Researcher: The target is bacterial ribose 1,5-bisphosphate phosphokinase: MSAPGTLDQANGVASAPAEPIGPGRLVLVVGPSGAGKDTLIEAARQRLAGDERVLFPSRVVTRPPSAAEANAEVDVATFATLARIGGFALSWSAHGHDYGIPVAIDHLLREGRTVVCNVSRSILDAARRRYQSVIVVEITAPPAVLAARVAAR

The starting nanobody is: QVQLQESGGGLVQPGGSLRLSCAASGRTSGDINSGWFRQAPGKGREFVASISWDGDYTDYTDSVKGRFTISRDNAKNTMYLQMNNLKPEDTATYYCARLVFLPKKNSFFEKLHWGQGTQVTVSS

Structure prediction before any mutation:
Amino acid sequence: MSAPGTLDQANGVASAPAEPIGPGRLVLVVGPSGAGKDTLIEAARQRLAGDERVLFPSRVVTRPPSAAEANAEVDVATFATLARIGGFALSWSAHGHDYGIPVAIDHLLREGRTVVCNVSRSILDAARRRYQSVIVVEITAPPAVLAARVAAR
Amino acid sequence: QVQLQESGGGLVQPGGSLRLSCAASGRTSGDINSGWFRQAPGKGREFVASISWDGDYTDYTDSVKGRFTISRDNAKNTMYLQMNNLKPEDTATYYCARLVFLPKKNSFFEKLHWGQGTQVTVSS
Repeated sequence: MSAPGTLDQANGVASAPAEPIGPGRLVLVVGPSGAGKDTLIEAARQRLAGDERVLFPSRVVTRPPSAAEANAEVDVATFATLARIGGFALSWSAHGHDYGIPVAIDHLLREGRTVVCNVSRSILDAARRRYQSVIVVEITAPPAVLAARVAAR
Repeated sequence: QVQLQESGGGLVQPGGSLRLSCAASGRTSGDINSGWFRQAPGKGREFVASISWDGDYTDYTDSVKGRFTISRDNAKNTMYLQMNNLKPEDTATYYCARLVFLPKKNSFFEKLHWGQGTQVTVSS
């Protein structure tokens, strides 16, 4: 049993307080590859650029950014360092790469702000345990459209 | 820019104690978590200890639990590592690391800062 104040071993994320963090809202955008998640988030970011209540942080990733994705790329060693010092609020692995949501979102959510992030469906339960208000936005497309978009990559 | 300065290293006999300090200078808006890492010659840099910005959460690598204590004094913008019962295996260059978030428009950016290192040598 871990002592209080010890970083949990699961995915290397920062320990949460005993009570879920709020009152701000965490909006988690999920869906299959090629469904248009990053395009939707970028459009929302541009429309809401003057609204200080809503923030769109970049994910920290161990892969090169693409034209369709706005991520903060780090090497594997830097990602591991960030994980060990509690730099991520949420973290997952997919397709041979690691992804993290900066722990700084906790401070923003305590201030009552809204934070919008593109995440894996796999961390939704962890997010609901950590935060008071989690809104999940699922982006879908017909199977044929998804297959065409993935192939065009 | 945040700059980090480690101090307090030196030569000590096995069983001795040292206290390392990591003083930060520059603007510190968005100071989050910090930690200590160490690197022995010919080895990779390894995690030693971490502390949250408010001091409520700490973590230690197994080999130092019960001997090392990480702490911070936010009024002095300084982080500490108290090292007791030192062993030859603790010989390394010790680096402090500090995670700071920097706001930008309707987003933000996290940046990891490193100090220059301070040598700890545990030898008879």

Modeller: All structures and changes in binding here are predictions, not measurements.

Researcher: Do glutamine in place of the binder's Tyr57 in CDR2 and phenylalanine in place of Lys105 in CDR3 disrupt association with the target?

Modeller: No, predicted association is essentially unaffected. Gln57 still touches target Ser15 but gives up tyrosine's contact with Pro17 and hydrogen bond to the Ala16 backbone. Phe105 rests against target Ala49, which lysine only grazed. These differences may be minor or may cancel. The starting design remains the parent, the best so far and the basis for the next variant.

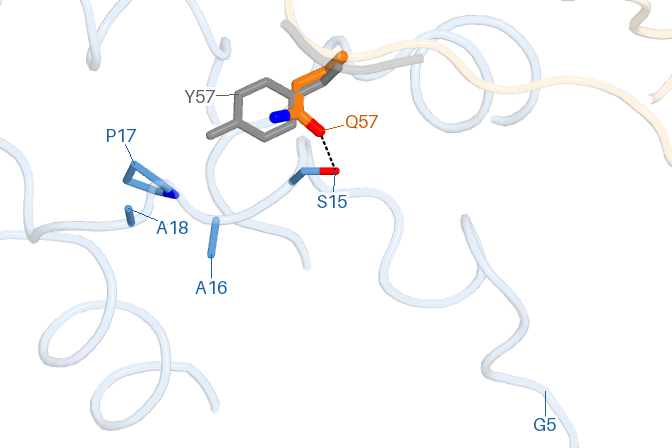
Glutamine in place of Tyr57, with the old side chain gray, the new one orange, and target residues including Ser15, Ala16 and Pro17 blue. Only one of the repeated predictions is pictured each time, with dashes for its possible hydrogen bonds; some don't hold up in repeat predictions, and the text doesn't count them.

Researcher: With proline in place of Ser50 in CDR2, and arginine in place of Ser107 and tyrosine in place of Glu110 in CDR3, does the nanobody bind more or less avidly?

Modeller: Less avidly, by prediction, so the parent stays. All three original side chains hydrogen-bond to the target backbone: Ser50 at Arg84, Ser107 at Phe56, and Glu110 at Val103 and Ala104. Those bonds disappear, though Tyr110 adds nonpolar contacts. Arg107 pairs with target Glu42 but also brings positive charge close to Arg45. Either the lost bonds or that repulsion could contribute.

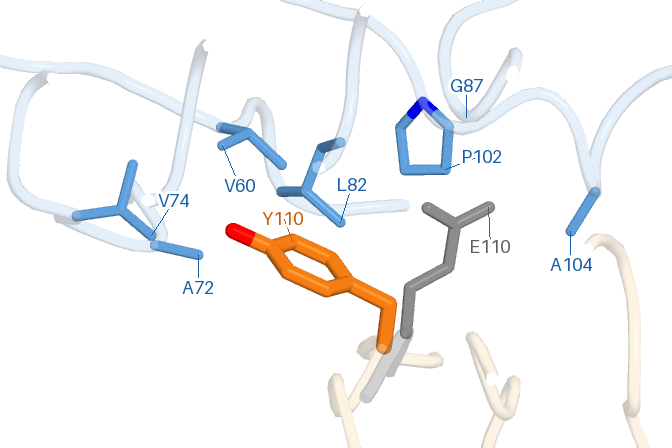
Tyrosine in place of Glu110, near target Val60, Leu82 and Pro102.

Researcher: In what direction, if any, would serine in place of Asn106 and phenylalanine in place of Leu112, both in CDR3, move binding?

Modeller: Sharply downward in the model, and neither is kept. Ser106 retains the main-chain hydrogen bond with target Phe56, but loses asparagine's packing there and its bond to the Arg45 backbone. Phe112 adds target Ile85 to leucine's contacts with Thr81 and Leu82. The ring may fit that helix poorly, but the two effects cannot be separated.

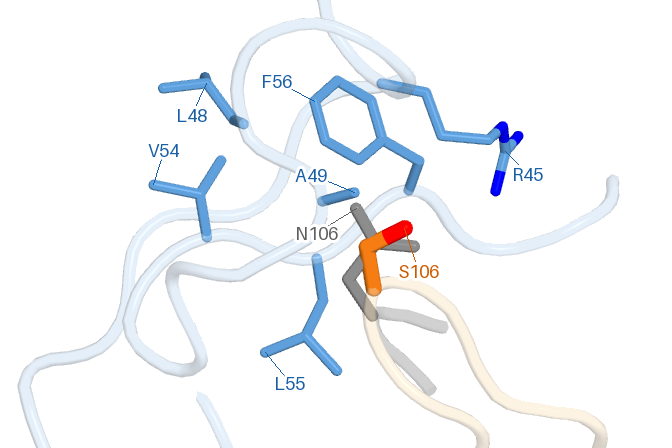
Serine in place of Asn106, near target Arg45 and Phe56.

Researcher: What's the binding outcome of glycine in place of Trp53 and arginine in place of Tyr57, both in CDR2?

Modeller: No meaningful shift is predicted, and the parent stands. Trp53 only brushes target His107, so removing its ring seems to cost little. Arg57 keeps the contact with target Ser15 while losing Ala16 and Pro17, again suggesting that those two contacts are dispensable.

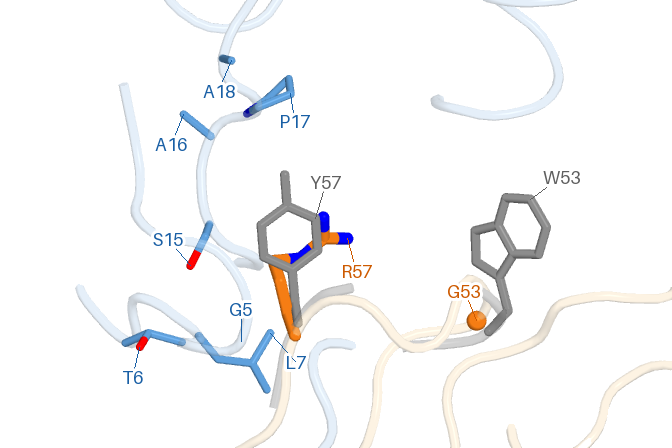
Arginine in place of Tyr57 and glycine in place of Trp53, with target Ser15, Ala16 and Pro17.

Researcher: Do isoleucine in place of Ser107 and valine in place of Phe108, both in CDR3, disrupt association?

Modeller: No, predicted association is promoted, and this variant becomes the parent. Ile107 trades serine's hydrogen bond to target Phe56 for packing against Arg45. Phe108 reached across target Pro57, Pro102, Ala104, Ile105 and Leu108. The smaller Val108 touches target Leu55 and Leu108, and its main chain bonds with those of Phe56 and Ser58. Binder Phe109 also settles against Ser58. Both new residues are beta-branched and favor an extended chain, so together they may help CDR3 lie alongside the target backbone.

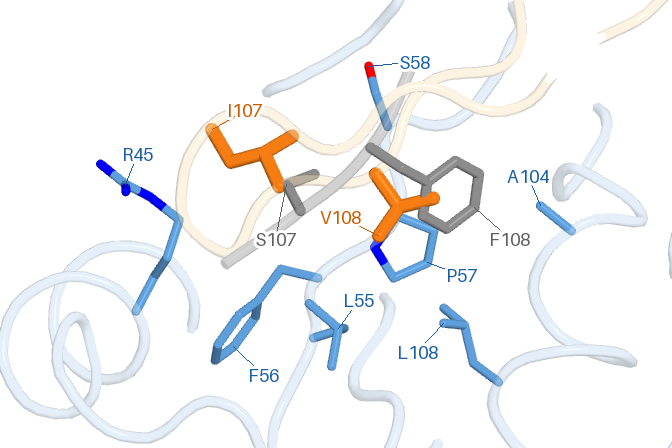
Valine in place of Phe108 and isoleucine in place of Ser107, near target Arg45, Leu55, Phe56 and Ser58.

Researcher: With glycine in place of Ser34 in CDR1 and serine in place of Tyr57, does it bind more or less avidly?

Modeller: Apparently neither; computed binding looks unchanged, so the parent is retained. Neither original residue holds a steady target contact in this parent. Gly34 just reaches target Ile85, and Ser57 hydrogen-bonds to target Ser15, a loop contact that may offer little over bonding to water.

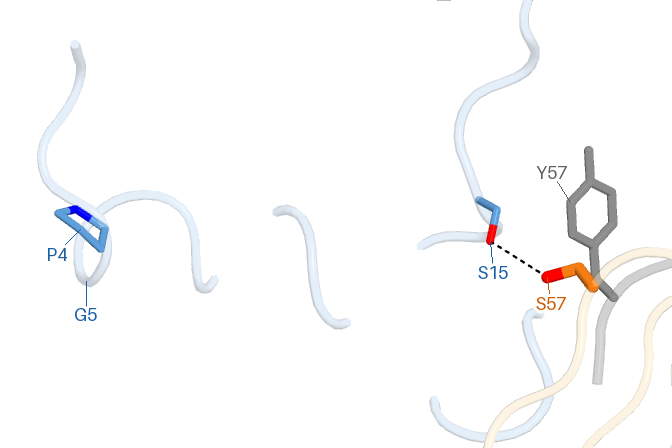
Serine in place of Tyr57, near target Pro4, Gly5 and Ser15.

Researcher: Which way would binding move with isoleucine in place of Tyr57, leucine in place of Ile107 and aspartate in place of Glu110?

Modeller: Downward, as modelled, so these are dropped. Position 57 stays out of contact. Leu107 meets target Arg45 more loosely than isoleucine does. Asp110 still touches target Pro102 but, one carbon shorter than glutamate, loses the bonds to the Val103 and Ala104 backbone. Shape and reach may matter even in such conservative substitutions.

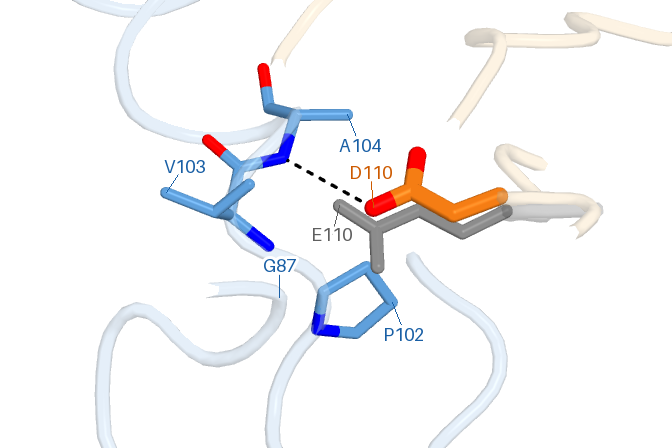
Aspartate in place of Glu110, near target Pro102, Val103 and Ala104.

Researcher: What's the outcome of aspartate in place of Ile32 in CDR1, with glycine in place of Asn106 and histidine in place of Lys111 in CDR3?

Modeller: No meaningful shift in predicted binding, and no change of parent. Asp32 loses the contacts with target Val103 and Ala104. Gly106 gives up asparagine's bonds to target Arg45 and Leu48 but keeps the main-chain bond with Phe56, while position 111 stays off the target. New contacts may compensate, including binder Trp53 against target Arg110 and the backbone of binder Lys105 bonding to Arg45.

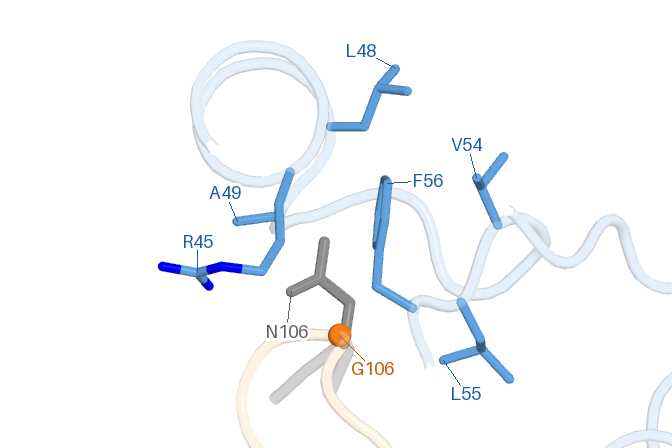
Glycine in place of Asn106, near target Arg45, Leu48 and Phe56.

Researcher: Do leucine in place of Asn33 in CDR1 and leucine in place of Asp59 in CDR2 disrupt association?

Modeller: Yes, predicted association is severely disrupted, and both are discarded. Leu33 lies against target Ile85 and Gly86, but its side chain cannot hydrogen-bond to their backbone as asparagine does. Leu59 forfeits the salt bridge with target Arg84. The end of this target helix appears to need polar partners, though either loss could dominate.

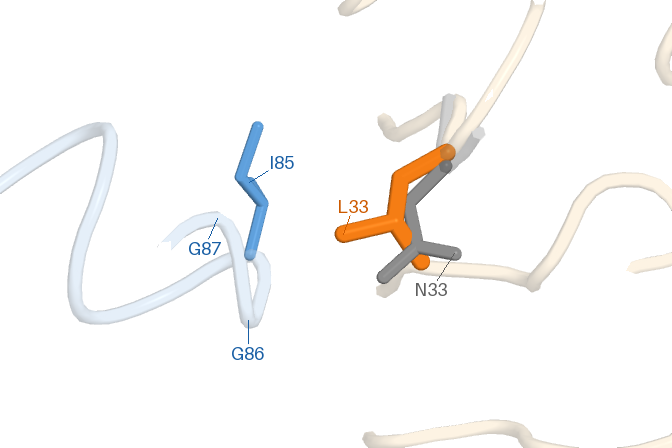
Leucine in place of Asn33, near target Ile85, Gly86 and Gly87.

Researcher: With glutamine in place of Asp59 and, in CDR3, glutamine in place of Phe101 and phenylalanine in place of Asn106, does it bind more or less avidly?

Modeller: Far less avidly, the prediction suggests, so the parent stays. The salt bridge to target Arg84 is lost again, and Gln101 scarcely reaches target Ala104, where the ring used to rest. Phe106 spreads over the target loop from Ala49 to Glu52 without asparagine's side-chain bonds, and binder Val108 loses its main-chain bond with Phe56. Two large declines now involve Asp59, which implicates it without isolating it.

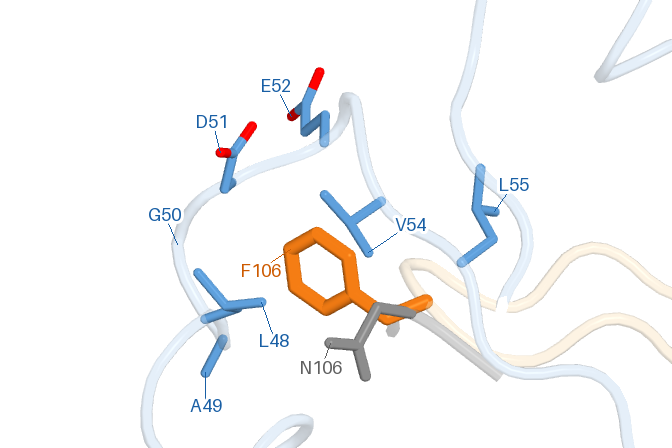
Phenylalanine in place of Asn106, near target Ala49, Gly50, Asp51 and Glu52.

Researcher: In what direction would glycine in place of Asn106, leucine in place of Glu110 and glutamate in place of Lys111 move binding?

Modeller: Downward by prediction, and the variant is set aside. Gly106 keeps only its main-chain bond with target Phe56. Leu110 touches target Leu82 and Pro102 but cannot make glutamate's hydrogen bonds, and binder Ile32 slips off target Ala104. Glu111 has no steady partner, so the contacts would not explain any effect of that charge reversal. Gly106 was tolerated earlier, which points toward the other substitutions or the combination.

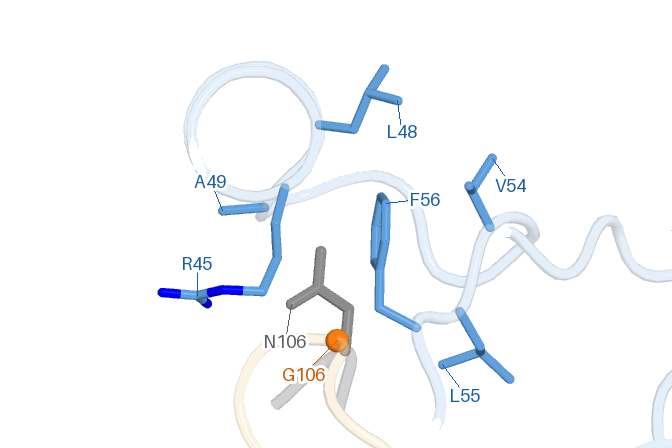
Glycine in place of Asn106, with target Arg45, Val54 and Phe56.

Researcher: What's the outcome of alanine in place of Leu99, isoleucine in place of Pro103 and leucine in place of Glu110, all in CDR3?

Modeller: An improvement in predicted binding, and all three pass into the new parent. Leu99 was only skimming target Leu82, Ile85 and Gly87, so alanine sacrifices little. Ile103 reaches target Leu55, where proline made no steady contact. Leu110 exchanges glutamate's hydrogen bonds for a hydrophobic pocket of target Val60, Leu82, Phe88 and Pro102. Since Leu110 was also in the preceding, poorer variant, context seems to matter: the smaller Ala99 may let it sit deeper, or Ile103 may supply much of the gain.

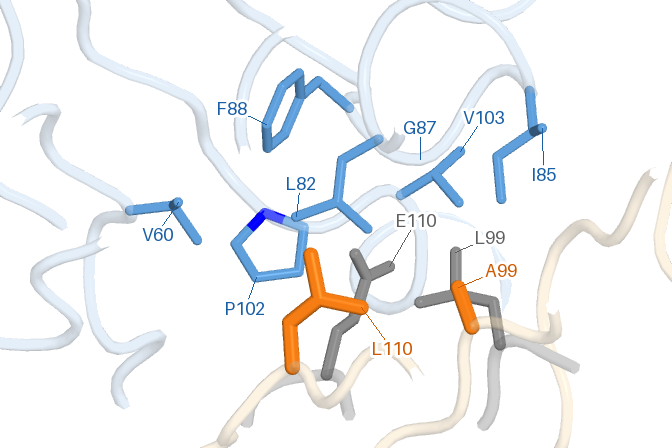
Leucine in place of Glu110 and alanine in place of Leu99, near target Val60, Leu82, Phe88 and Pro102.

Researcher: Do serine in place of Tyr57, tyrosine in place of Phe101 and glycine in place of Asn106 disrupt association?

Modeller: No, modelled association is about the same, and the parent holds. Ser57 lets go of target Ser15, while Tyr101 keeps a ring against target Ala104. In this parent Asn106 bonds to the target backbone at Gly50, Asp51 and Val54. Glycine loses those bonds but retains the main-chain bond with Phe56, so the asparagine side chain again looks nonessential.

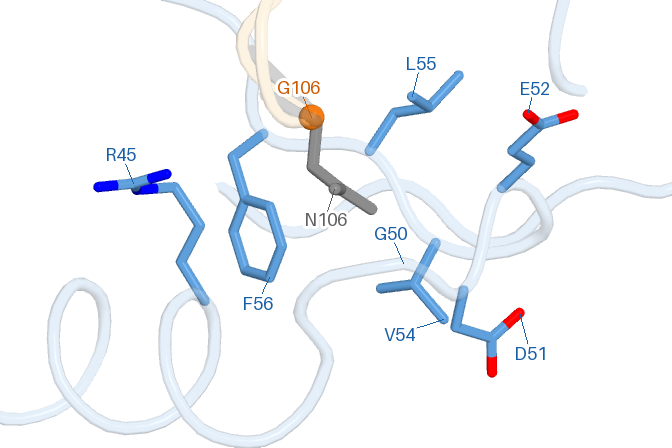
Glycine in place of Asn106, near target Gly50, Asp51, Val54 and Phe56.

Researcher: With glutamine in place of Asn33 and tryptophan in place of Tyr57, does it bind more or less avidly?

Modeller: Apparently neither; predicted binding is level, so neither is adopted. Gln33 preserves the hydrogen bonds to the backbone of target Ile85 and Gly86 and also reaches Val103, suggesting that either amide can serve. Trp57, despite its size, makes only glancing contacts with the target's N-terminal stretch.

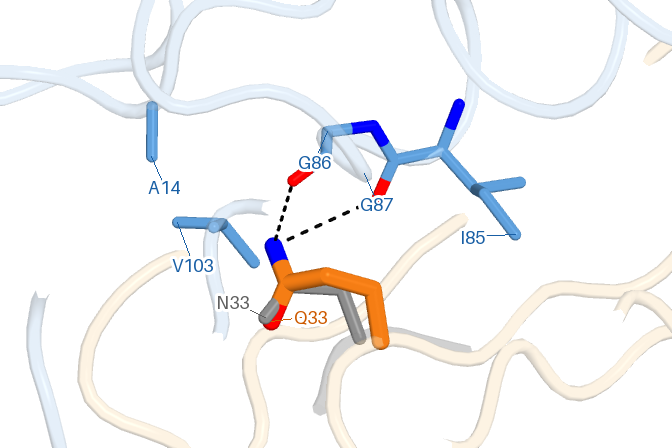
Glutamine in place of Asn33, near target Ile85, Gly86 and Val103.

Researcher: Which way would aspartate in place of Ile107 and methionine in place of Leu112 move binding?

Modeller: Downward in the prediction, leaving the parent in place. Asp107 swaps packing against target Arg45 for a salt bridge, and Met112 adds target Thr78 to its contacts with Thr81 and Leu82. However, binder Lys105 loses its backbone bond to Arg45, and binder Leu110 loses target Phe88. The new charge pair may not repay the cost of stripping water from aspartate, though methionine could share the blame.

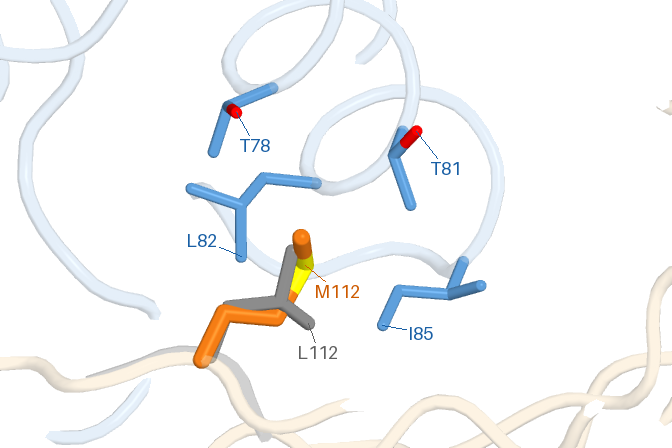
Methionine in place of Leu112, near target Thr78, Thr81 and Leu82.

Researcher: What's the outcome of glutamate in place of Asp31 in CDR1, tyrosine in place of Asn33 and histidine in place of Leu110?

Modeller: A large reduction in predicted binding, so none is kept. Position 31 loses only a faint contact with target His107. Tyr33 covers more surface but lacks the bonds to the backbone of target Ile85 and Gly86, echoing Leu33. His110 bonds to the target backbone at Gly87 while leaving Val60 and Phe88. The missing amide and the less filled pocket are both plausible causes.

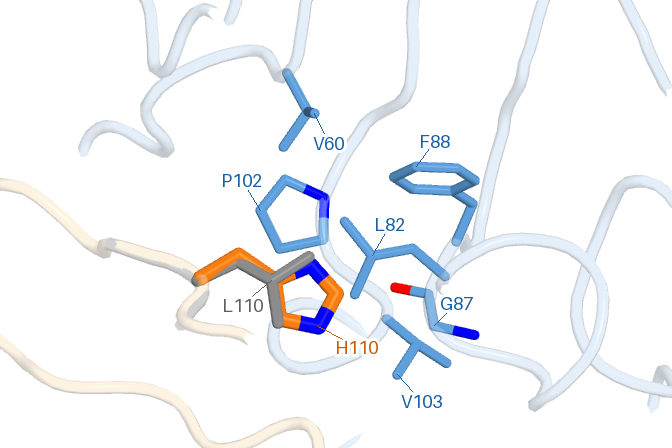
Histidine in place of Leu110, near target Val60, Leu82, Gly87 and Phe88.

Researcher: Do leucine in place of Tyr57, valine in place of Ile103 and aspartate in place of Asn106 disrupt association?

Modeller: Yes, computed association is greatly disrupted, and the parent stays. Leu57 hardly meets target Ser15. The binder's shorter Val103 nearly loses target Leu55, and binder Val108 loses its packing on target Leu55 and Leu108. Asp106 forms a salt bridge with target Arg45 but drops the bonds to Gly50, Asp51 and Val54. Glycine lost those harmlessly, so the added charge or the loosened hydrophobic cluster is the likelier cause.

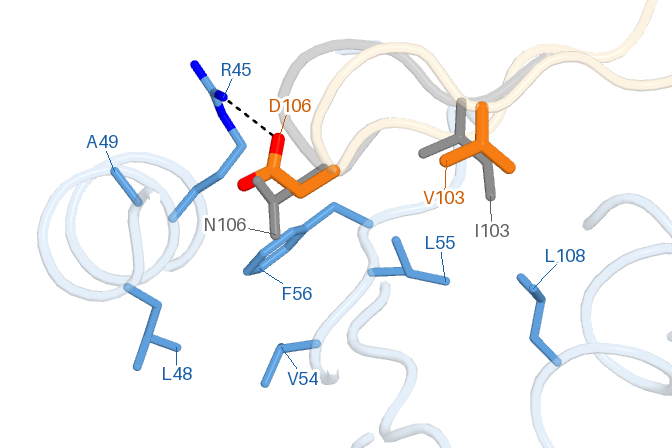
Aspartate in place of Asn106 and valine in place of Ile103, near target Arg45, Leu55 and Leu108.

Researcher: With arginine in place of Tyr57 and glutamine in place of Leu110, does it bind more or less avidly?

Modeller: Apparently neither; predicted binding looks unchanged, and the parent is retained. Arg57 keeps target Ser15 and adds a bond to the Ala16 backbone. Gln110 keeps only Pro102 of the target pocket but hydrogen-bonds to the backbone at Gly87 and Val103, which may offset the lost packing.

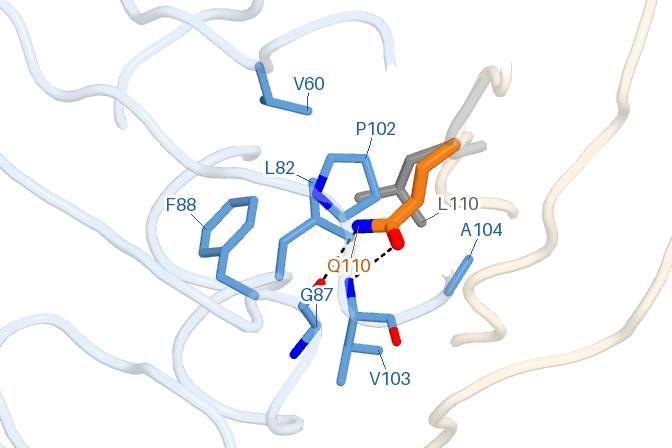
Glutamine in place of Leu110, near target Gly87, Pro102 and Val103.

Researcher: Which design is best overall?

Modeller: The one carrying Ala99, Ile103, Ile107, Val108 and Leu110. It is predicted to bind far better than the start, with a confidently modelled interface: QVQLQESGGGLVQPGGSLRLSCAASGRTSGDINSGWFRQAPGKGREFVASISWDGDYTDYTDSVKGRFTISRDNAKNTMYLQMNNLKPEDTATYYCARAVFLIKKNIVFLKLHWGQGTQVTVSS

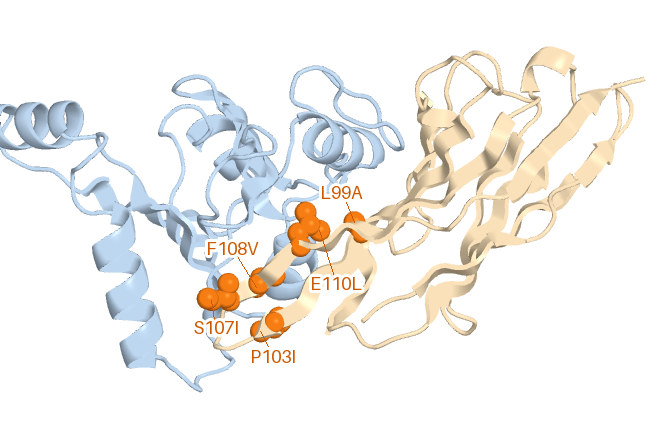
The final complex, with the target pale blue, the binder pale orange, and side chains that differ from the start as orange spheres.

Researcher: What does this target want from a binder?

Modeller: The predictions favor a CDR3 that pairs its backbone with target Phe56 and Ser58, with beta-branched residues at binder positions 107 and 108 and isoleucine at 103 against target Leu55. They favor leucine at 110, alongside a small residue at 99, in the target's Val60, Leu82, Phe88 and Pro102 pocket, though glutamine at 110 is tolerated.

At the target helix ending in Ile85, they favor an amide at binder position 33 and aspartate at 59 opposite Arg84. Binder Leu112 and the unvaried framework residues Phe37, Phe47 and Trp114 cover that helix, while an aromatic ring at 101 meets target Ala104. Binder position 57 appears permissive, and 106 accepts asparagine or glycine.

Predicted binding falls in variants that remove the amide at 33 or the charge at 59, put a charge at 107, replace Leu112, or place serine, phenylalanine or aspartate at 106. The same holds for aspartate, tyrosine or histidine at 110, and for new salt bridges to target Arg45. Because every variant combines substitutions, each of these preferences remains an inference.